# Editing a nanobody against archaeal ribonuclease P protein component 4

A single tryptophan, set in a loop among valine-bearing strands and positively charged side chains, marks this site on archaeal ribonuclease P protein component 4. The binder was a 119-residue nanobody. All structures here were modelled, and every verdict on binding is a prediction drawn from them, not a measurement.

Target sequence: MREERQRALRLVKKVLDFAETIHPEDSEKAVEAVRIAMRIAQKTRLRLPTYLRRRFCRKCGTPWTGPSTVSVRVRGNRATHVVVRCKKCGHTRRFYALKKRGKHPNPPS

Starting nanobody: EVQLVESGGGVVQPGGSLRLSCAASGSVFKYSDMAWYRQAPGKQRELVALIWSFGAGDSADSVKGRFTISRVNAKDTVYLQMNSLRPEDTALYYCYMEDGGYYEGYDYWGQGTLVTVSS

This is the structural model for those sequences.
């Protein structure tokens, strides 16, 4: 249901906000909150938008709140790409730099 | 509609500094990832720096240590601080946004602001 996914999205946002707030004081509770957010999305078949997927490590559940928890590096060896590494567990993702043409220049007003 | 407006370009001597700004409207800026690209005459457009919605970012190797990207979400604005400028930094600089909110997956470009580094 569209309404169920919208409610789930709002809940996931709140749970991730909580995780970021508590992380400096109780990192294990923060990780558990992130895992709860992931389970909510899975159960409701909510595909998380990119900005939420980039707030945490999908492998270990560490909230990514800044340079102390995640590194983001631009590499230009063969093709320009971005390397993202979780500083807690070392999980690494790579993706290429964006390919230059926008999909849609203007959303509806 | 989403609009990106760059400013801060101009003519500067080698070794000088400039600060580019890009103001976004028509989006939920705090959910969007931002970047700066540049294109010099006869060259391909290249990524200069990127910054995620909550502040993790980096500059490309060609400008690392000289250019710093930053953002102020309360002002819907991303900046590029350009120090120790060199003639090879001469280019049209474009602000780029990947919308992480309303139209997730859409990307937007500014019109560009010209930076000329010459003696």

Numbering is sequential along each chain, with no antibody scheme. Each step edited the baseline, the best design so far, and was compared with it.

## Step 1: Phe54Asp, Ser59Leu, Tyr106Thr

In the binder's CDR2, Phe54 lay against target Arg54 and Arg55, and Ser59 grazed target Val74. CDR3's Tyr106 rested on target His104. Predicted affinity decreased sharply, and the baseline stayed. No reliable pose emerged, so contacts could not explain the result, though losing two contacting rings may have contributed.

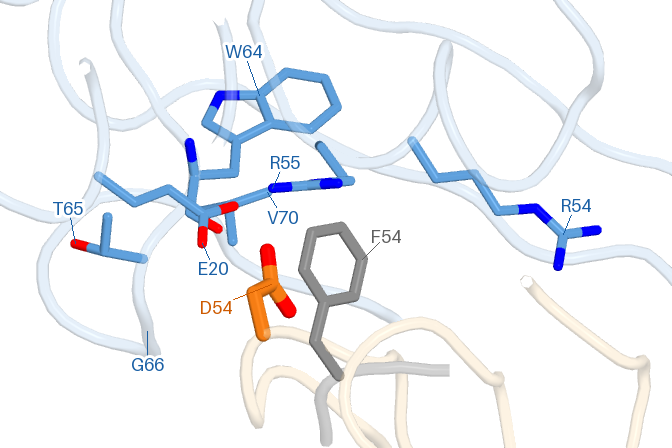
Phe54Asp near target Arg54, Arg55 and Trp64, with the old side chain gray, the new one orange and target residues blue, as in all close-ups. Each close-up shows one of several predicted models, with close polar atoms joined by dashes; the text counts only contacts that most of the models share.

## Step 2: Phe54Ala, Tyr96Arg

Binder Phe54 still lay on the target's arginines, while Tyr96 in CDR3 touched target Leu98. This design outperformed the start in silico and became the baseline.

In a shifted pose, Ala54 packed on target Trp64 and formed a backbone-to-backbone hydrogen bond with target Gly66. Arg96 bonded to the backbone of target Ala97. CDR2 may have settled more favorably against the tryptophan loop, but neither edit was tested alone.

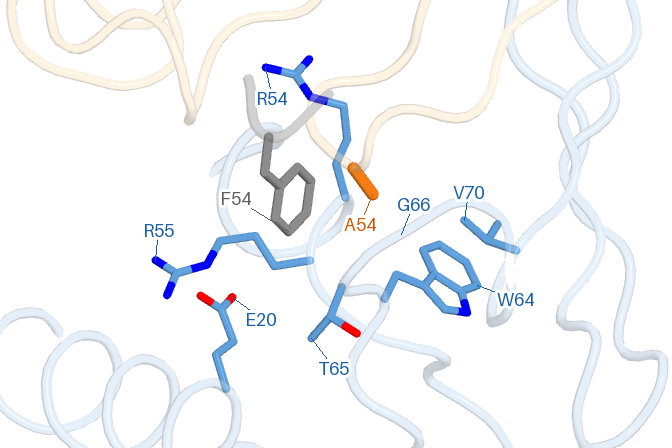
Phe54Ala near target Arg54, Trp64 and Gly66.

## Step 3: Ala54Thr, Gly55Met, Ser59Phe

Binder Ala54 held target Trp64 and Gly66, while Gly55 and Ser59 only brushed target Pro67 and Val74. The variant ranked far worse and was dropped.

Thr54 kept alanine's contacts, and the two bulky newcomers added none. As the pose moved, binder Trp52 lost a hydrogen bond to the backbone of target Arg54. Perhaps the added bulk distorted CDR2.

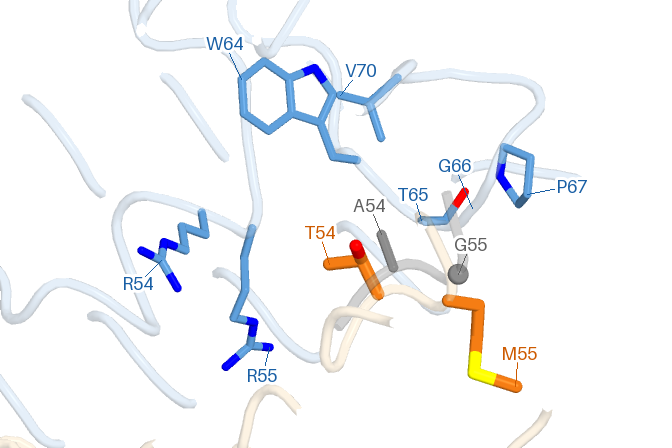
Ala54Thr and Gly55Met near target Trp64, Gly66 and Pro67.

## Step 4: Trp52Phe, Ala54Phe, Glu98Trp

CDR2's Trp52 touched target Arg54, Val72, Val84 and Phe95, with Ala54 nearby on target Trp64. CDR3's Glu98 formed salt bridges with target Arg54 and Lys99. Predicted affinity increased, and all three edits were carried forward.

Phe52 packed on target Arg54, Val72, Val82 and Val84. Phe54 kept the bond to target Gly66 and now covered target Arg54, Trp64, Val70 and Val72, a different seat from its original one. Trp98 found no stable partner. Fuller burial of the greasy valines plausibly outweighed the lost salt bridges.

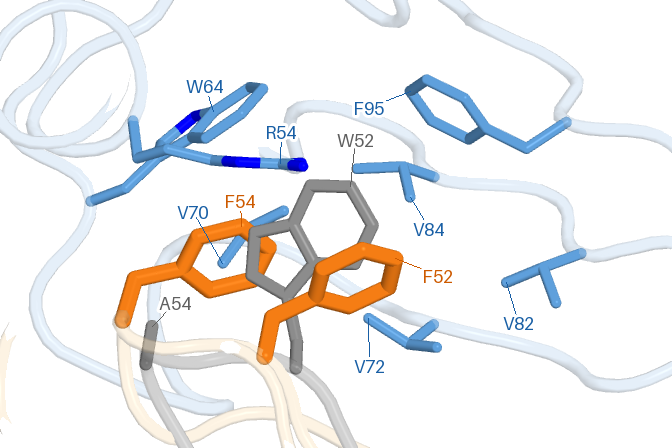
Ala54Phe and Trp52Phe among target Trp64, Val70, Val72, Val82 and Val84.

## Step 5: Asp58Phe, Asp99Trp

CDR2's Asp58 lay along target Val72, Arg73 and Val74, hydrogen-bonding to the Val74 backbone. CDR3's Asp99 paired with target Lys100. The design underperformed badly in silico and was discarded.

Phe58 touched only target Val74, and Trp99 reached target Pro108. The rings apparently could not repay the lost hydrogen bond and salt bridge.

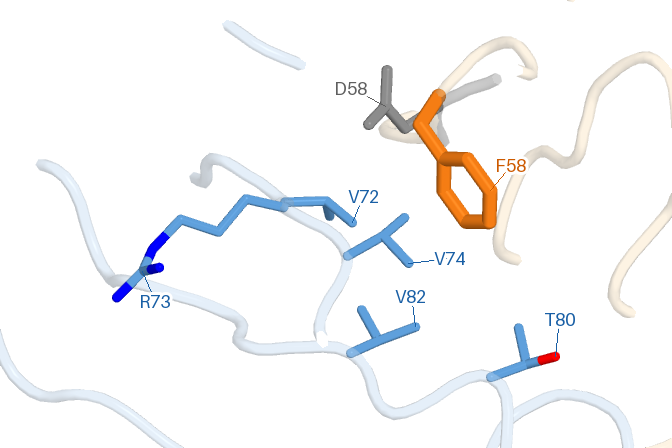
Asp58Phe beside target Val72, Arg73 and Val74.

## Step 6: Asp33Asn, Asp58Glu, Tyr103Glu

CDR1's Asp33 formed a salt bridge with target Arg54, Asp58 bonded to the target strand, and CDR3's Tyr103 leaned on target Arg101. The result was expected to be a much weaker binder, so the baseline held.

Asn33 hardly reached its arginine, and Glu103 had no lasting contact. The longer Glu58 gained a salt bridge with target Arg73 but lost the backbone bond. A new charge pair evidently did not offset the combined losses.

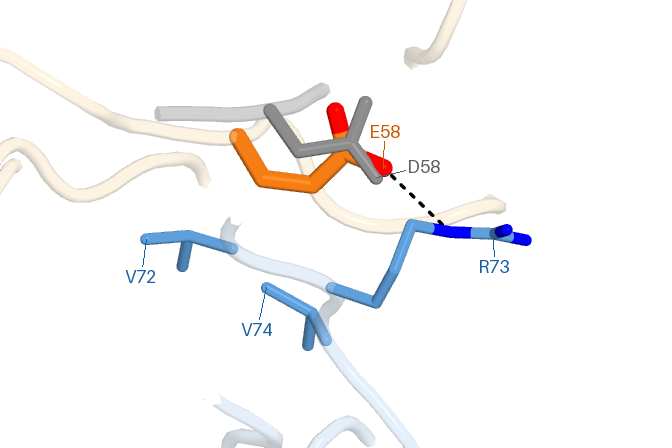
Asp58Glu beside target Val72, Arg73 and Val74.

## Step 7: Tyr31Pro, Gly57Ala

CDR1's Tyr31 packed against target Tyr51, and CDR2's Gly57 skimmed target Val72. The pair ranked worse and was not kept.

Pro31 scarcely met the tyrosine, while Ala57 added nothing. Lost packing is one likely cost, though both edits also restrict backbone flexibility.

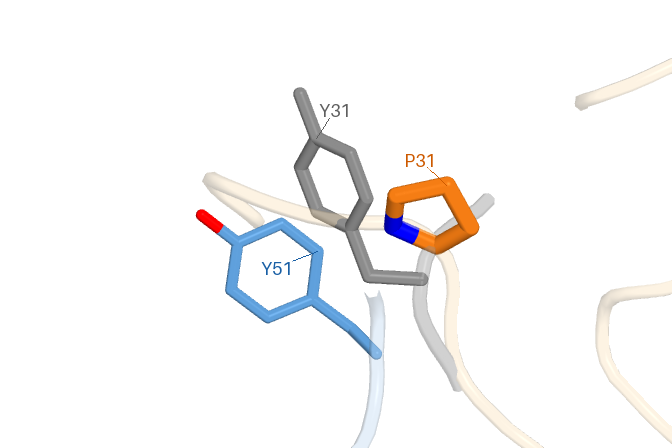
Tyr31Pro beside target Tyr51.

## Step 8: Phe52Leu, Phe54Lys, Tyr103Ile

Binder Phe52 and Phe54 covered the target's valines and Trp64, and Tyr103 touched target Arg101. Predicted affinity fell, leaving the baseline unchanged.

Leu52 reached only target Val70 and Val72. Lys54 left Trp64 for a salt bridge with target Glu20, close to the like charge of target Arg55. Ile103 made no steady contact. Uncovering the hydrophobic patch probably hurt.

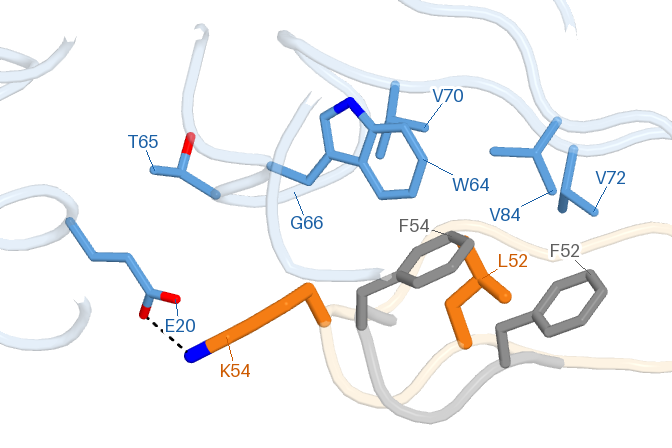
Phe54Lys and Phe52Leu near target Glu20, Trp64, Val70 and Val72.

## Step 9: Asp33Ala, Phe52Tyr, Tyr102Ser

Binder Asp33 and Phe52 both contacted target Arg54, with Phe52 also on the valines. CDR3's Tyr102 packed on target Arg101 and bonded to its backbone. The variant ranked about level, and the baseline was retained.

Ala33 lost the salt bridge, but Tyr52 kept the valines, and Ser102 bonded to the backbones of target Tyr96 and Lys100. The salt bridge therefore seemed dispensable, at least alongside these new contacts.

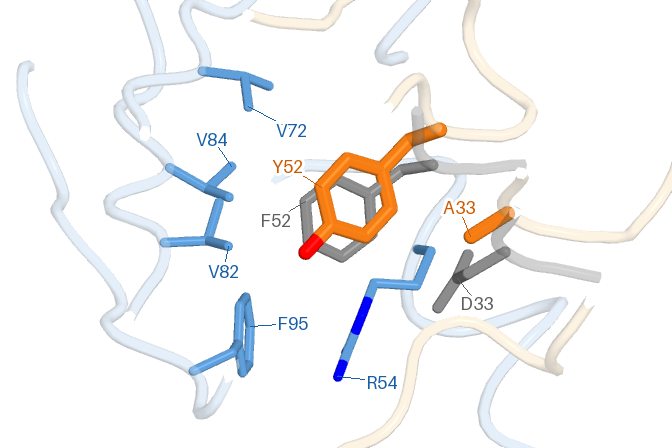
Phe52Tyr and Asp33Ala near target Arg54, Val72, Val82 and Val84.

## Step 10: Phe52Tyr, Asp58Asn, Gly105Glu

Binder Phe52 sat on the valines, Asp58 bonded to target Val74, and CDR3's Gly105 lightly touched target Lys100 and Lys103. This combination fell far behind in silico and was set aside.

Tyr52 made the same contacts as in step 9, which casts suspicion on the other edits. Asn58 bonded to the backbone of target Val72 instead and lost its strand packing, while Glu105 engaged neither lysine.

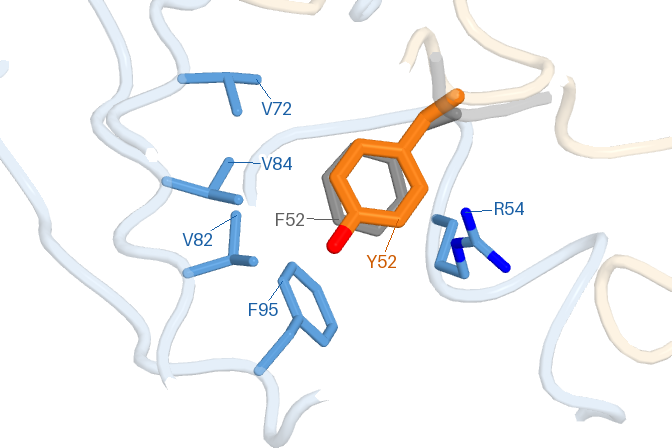
Phe52Tyr near target Arg54, Val72, Val82 and Val84.

## Step 11: Tyr31Met, Phe54Asn, Asp58Ile

Binder Tyr31 lay on target Tyr51, Phe54 on the tryptophan loop, and Asp58 along the strand. Predicted affinity was essentially unchanged, and the baseline remained.

The nanobody adopted a different pose. Met31 still packed on target Tyr51, Asn54 hydrogen-bonded to target Glu20 and the Trp64 backbone, and Ile58 covered target Val70 and Val72. The need for aspartate at 58 thus appeared to depend on the pose.

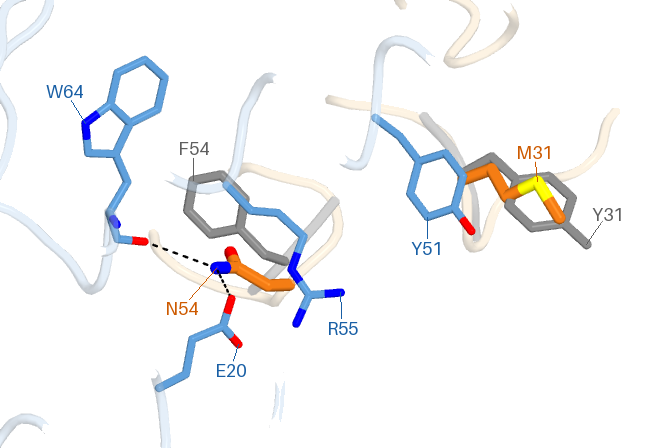
Phe54Asn and Tyr31Met near target Glu20, Tyr51, Arg55 and Trp64, with the old binder laid onto the new pose.

## Step 12: Asp58Tyr, Asp99Glu, Asp107Arg

Binder Asp58 held the strand, while CDR3's Asp99 and Asp107 both met target Lys100. The design ranked much worse and was abandoned.

Tyr58 retained only packing on target Val74, and neither Glu99 nor Arg107 kept a partner. As in step 5, the strand bond and the lysine salt bridge vanished together, so their costs could not be separated.

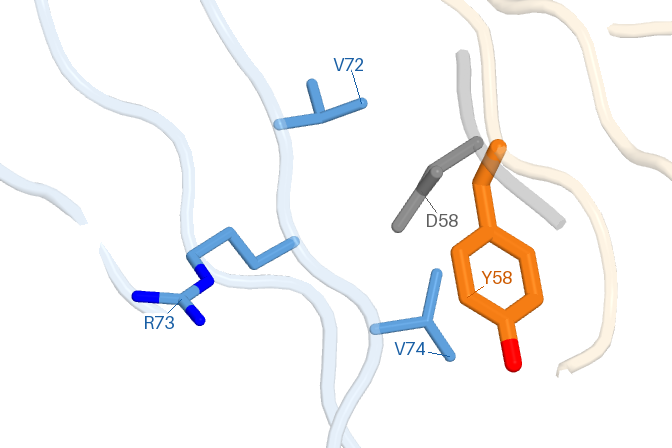
Asp58Tyr beside target Val72, Arg73 and Val74.

## Step 13: Phe52Leu, Tyr102Ile, Gly105Ala

Binder Phe52 spanned the valines, Tyr102 held target Arg101, and Gly105 brushed the target's lysines. A weaker binder was predicted, and the baseline stood.

Leu52 touched just target Val72, Ile102 only grazed target Thr50 and Arg53, and Ala105 made no stable contact. Leucine again seemed too small to replace the ring.

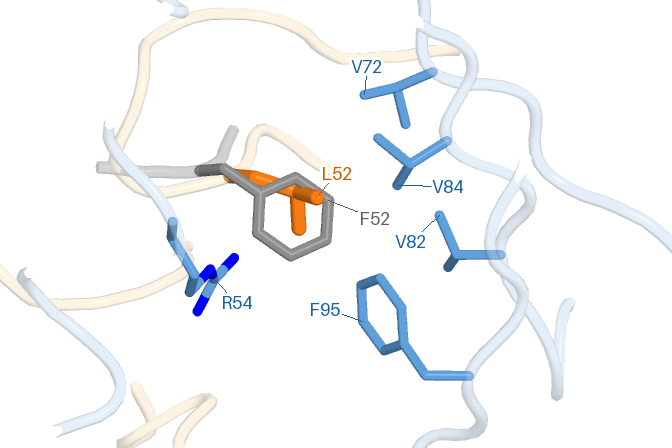
Phe52Leu near target Arg54, Val72, Val82 and Val84.

## Step 14: Arg96Tyr, Gly101Arg, Tyr103Ile

In CDR3, Arg96 bonded to the backbone of target Leu98, Gly101 skimmed target Thr50 and Lys100, and Tyr103 rested on target Arg101. The variant outperformed the baseline in silico and replaced it.

Binder Tyr96 and Arg101 made only glancing contact. Ile103, however, packed on target Arg47, and its backbone bonded to target Thr50 and Arg53. Binder Gly100 and Tyr102 also gained backbone bonds at the target's Thr50–Tyr51 stretch. Ile103 had found no partner in step 8, so the gain probably reflected a repositioned loop more than one side chain.

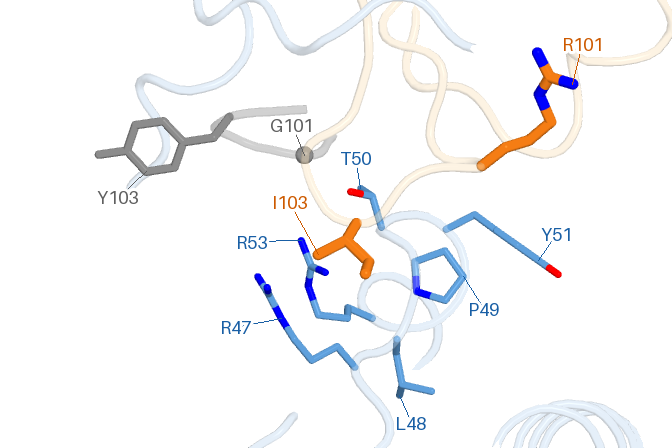
Tyr103Ile and Gly101Arg near target Arg47, Thr50, Tyr51 and Arg53, with the old binder laid onto the new pose.

## Step 15: Ser53Thr, Phe54Leu, Gly105Asp

CDR2's Ser53 brushed target Arg54, Phe54 occupied its seat by target Trp64, and Gly105 grazed target Thr50. Predicted affinity dropped steeply, and the edits were rejected.

Thr53 bonded to target Arg55, while Leu54 moved to target Glu20, Arg55, Phe56 and Thr65. Asp105 gained nothing, and binder Ile103 lost its bond to target Thr50. Disturbing both loops may have been the cost.

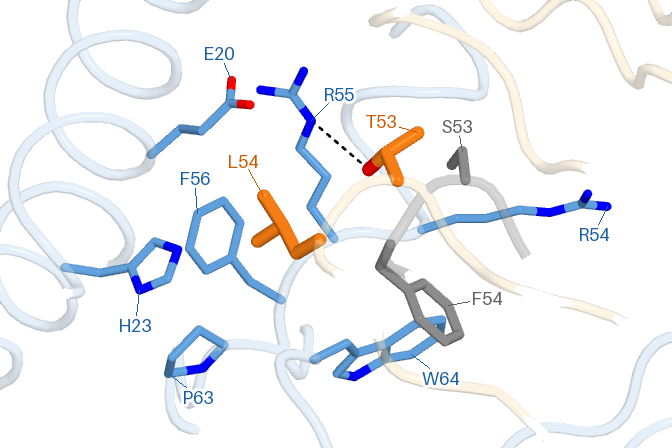
Phe54Leu and Ser53Thr near target Glu20, Arg54, Arg55 and Phe56.

## Step 16: Tyr31Trp, Phe52Ala, Ser59Asn

Binder Tyr31 touched target Tyr51, Phe52 covered the valines and target Phe95, and Ser59 skimmed target Val74. The design ranked far below the baseline, which was kept.

No trustworthy pose was available to inspect. Removing the central ring is a plausible cause, although every design that altered Ser59 also fared poorly.

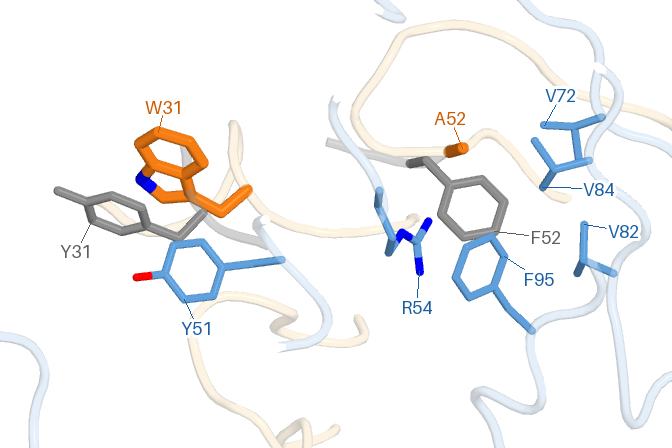
Phe52Ala and Tyr31Trp near target Tyr51, Val72, Val84 and Phe95.

## Step 17: Phe54Val, Trp98Arg, Ile103Tyr

Binder Phe54 lay against target Trp64, Trp98 now packed on target Leu98 and Lys100, and Ile103 met target Arg47. The variant performed comparably in silico and did not displace the baseline.

Val54 touched only target Arg54. Arg98 bonded to the backbone of target Lys99 but sat near the like charge of target Arg101, and Tyr103 packed on target Arg47 and Arg53. The contacts did not clearly explain why so much lost packing was tolerated.

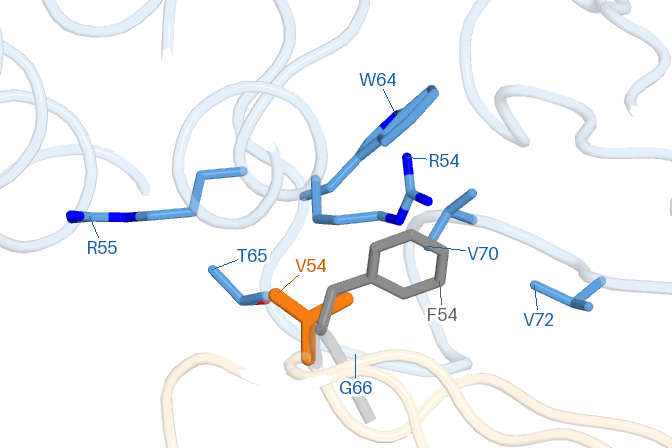
Phe54Val near target Arg54, Trp64, Val70 and Val72.

## The resulting design

The best design came from step 14 and ranked far better than the start, with a confidently modelled interface. Positions 54 and 96 had returned to their original residues, leaving Trp52Phe, Glu98Trp, Gly101Arg and Tyr103Ile.

Final nanobody: EVQLVESGGGVVQPGGSLRLSCAASGSVFKYSDMAWYRQAPGKQRELVALIFSFGAGDSADSVKGRFTISRVNAKDTVYLQMNSLRPEDTALYYCYMWDGRYIEGYDYWGQGTLVTVSS

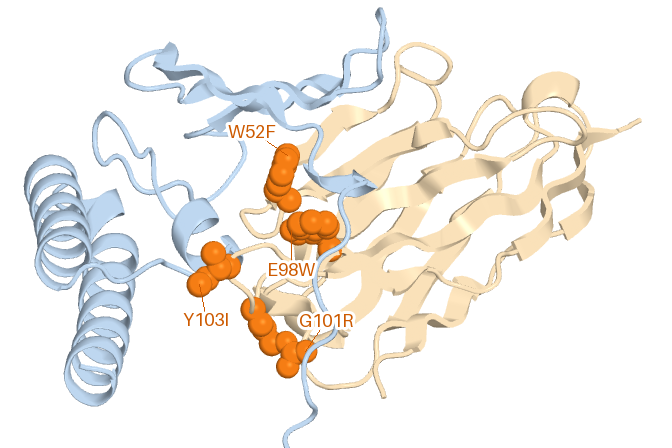
The final complex, with the target pale blue, the binder pale orange and side chains that differ from the start as orange spheres.

## What this target wants from a binder

The predictions favor an aromatic residue at binder position 52, covering target Val72, Val82 and Val84. Phenylalanine at 54 extended that cover to target Trp64, though this position was more forgiving. In this pose, they favor aspartate at 58, bonded to the target Val74 backbone, and a sizeable side chain at 31 against target Tyr51. They also favor a CDR3 whose backbone at 100, 102 and 103 bonds to the target's Thr50–Arg53 stretch, with isoleucine or tyrosine at 103 on target Arg47.

Designs ranked lower when they carried leucine or alanine at binder position 52 or a ring at 58, or replaced Ser59, Asp99 or Gly105. These edits always came with others, so each warning is an inference. Despite the target's positive charge, no design with an added acidic residue improved, and the predictions favor hydrophobic cover and backbone hydrogen bonds over extra charge.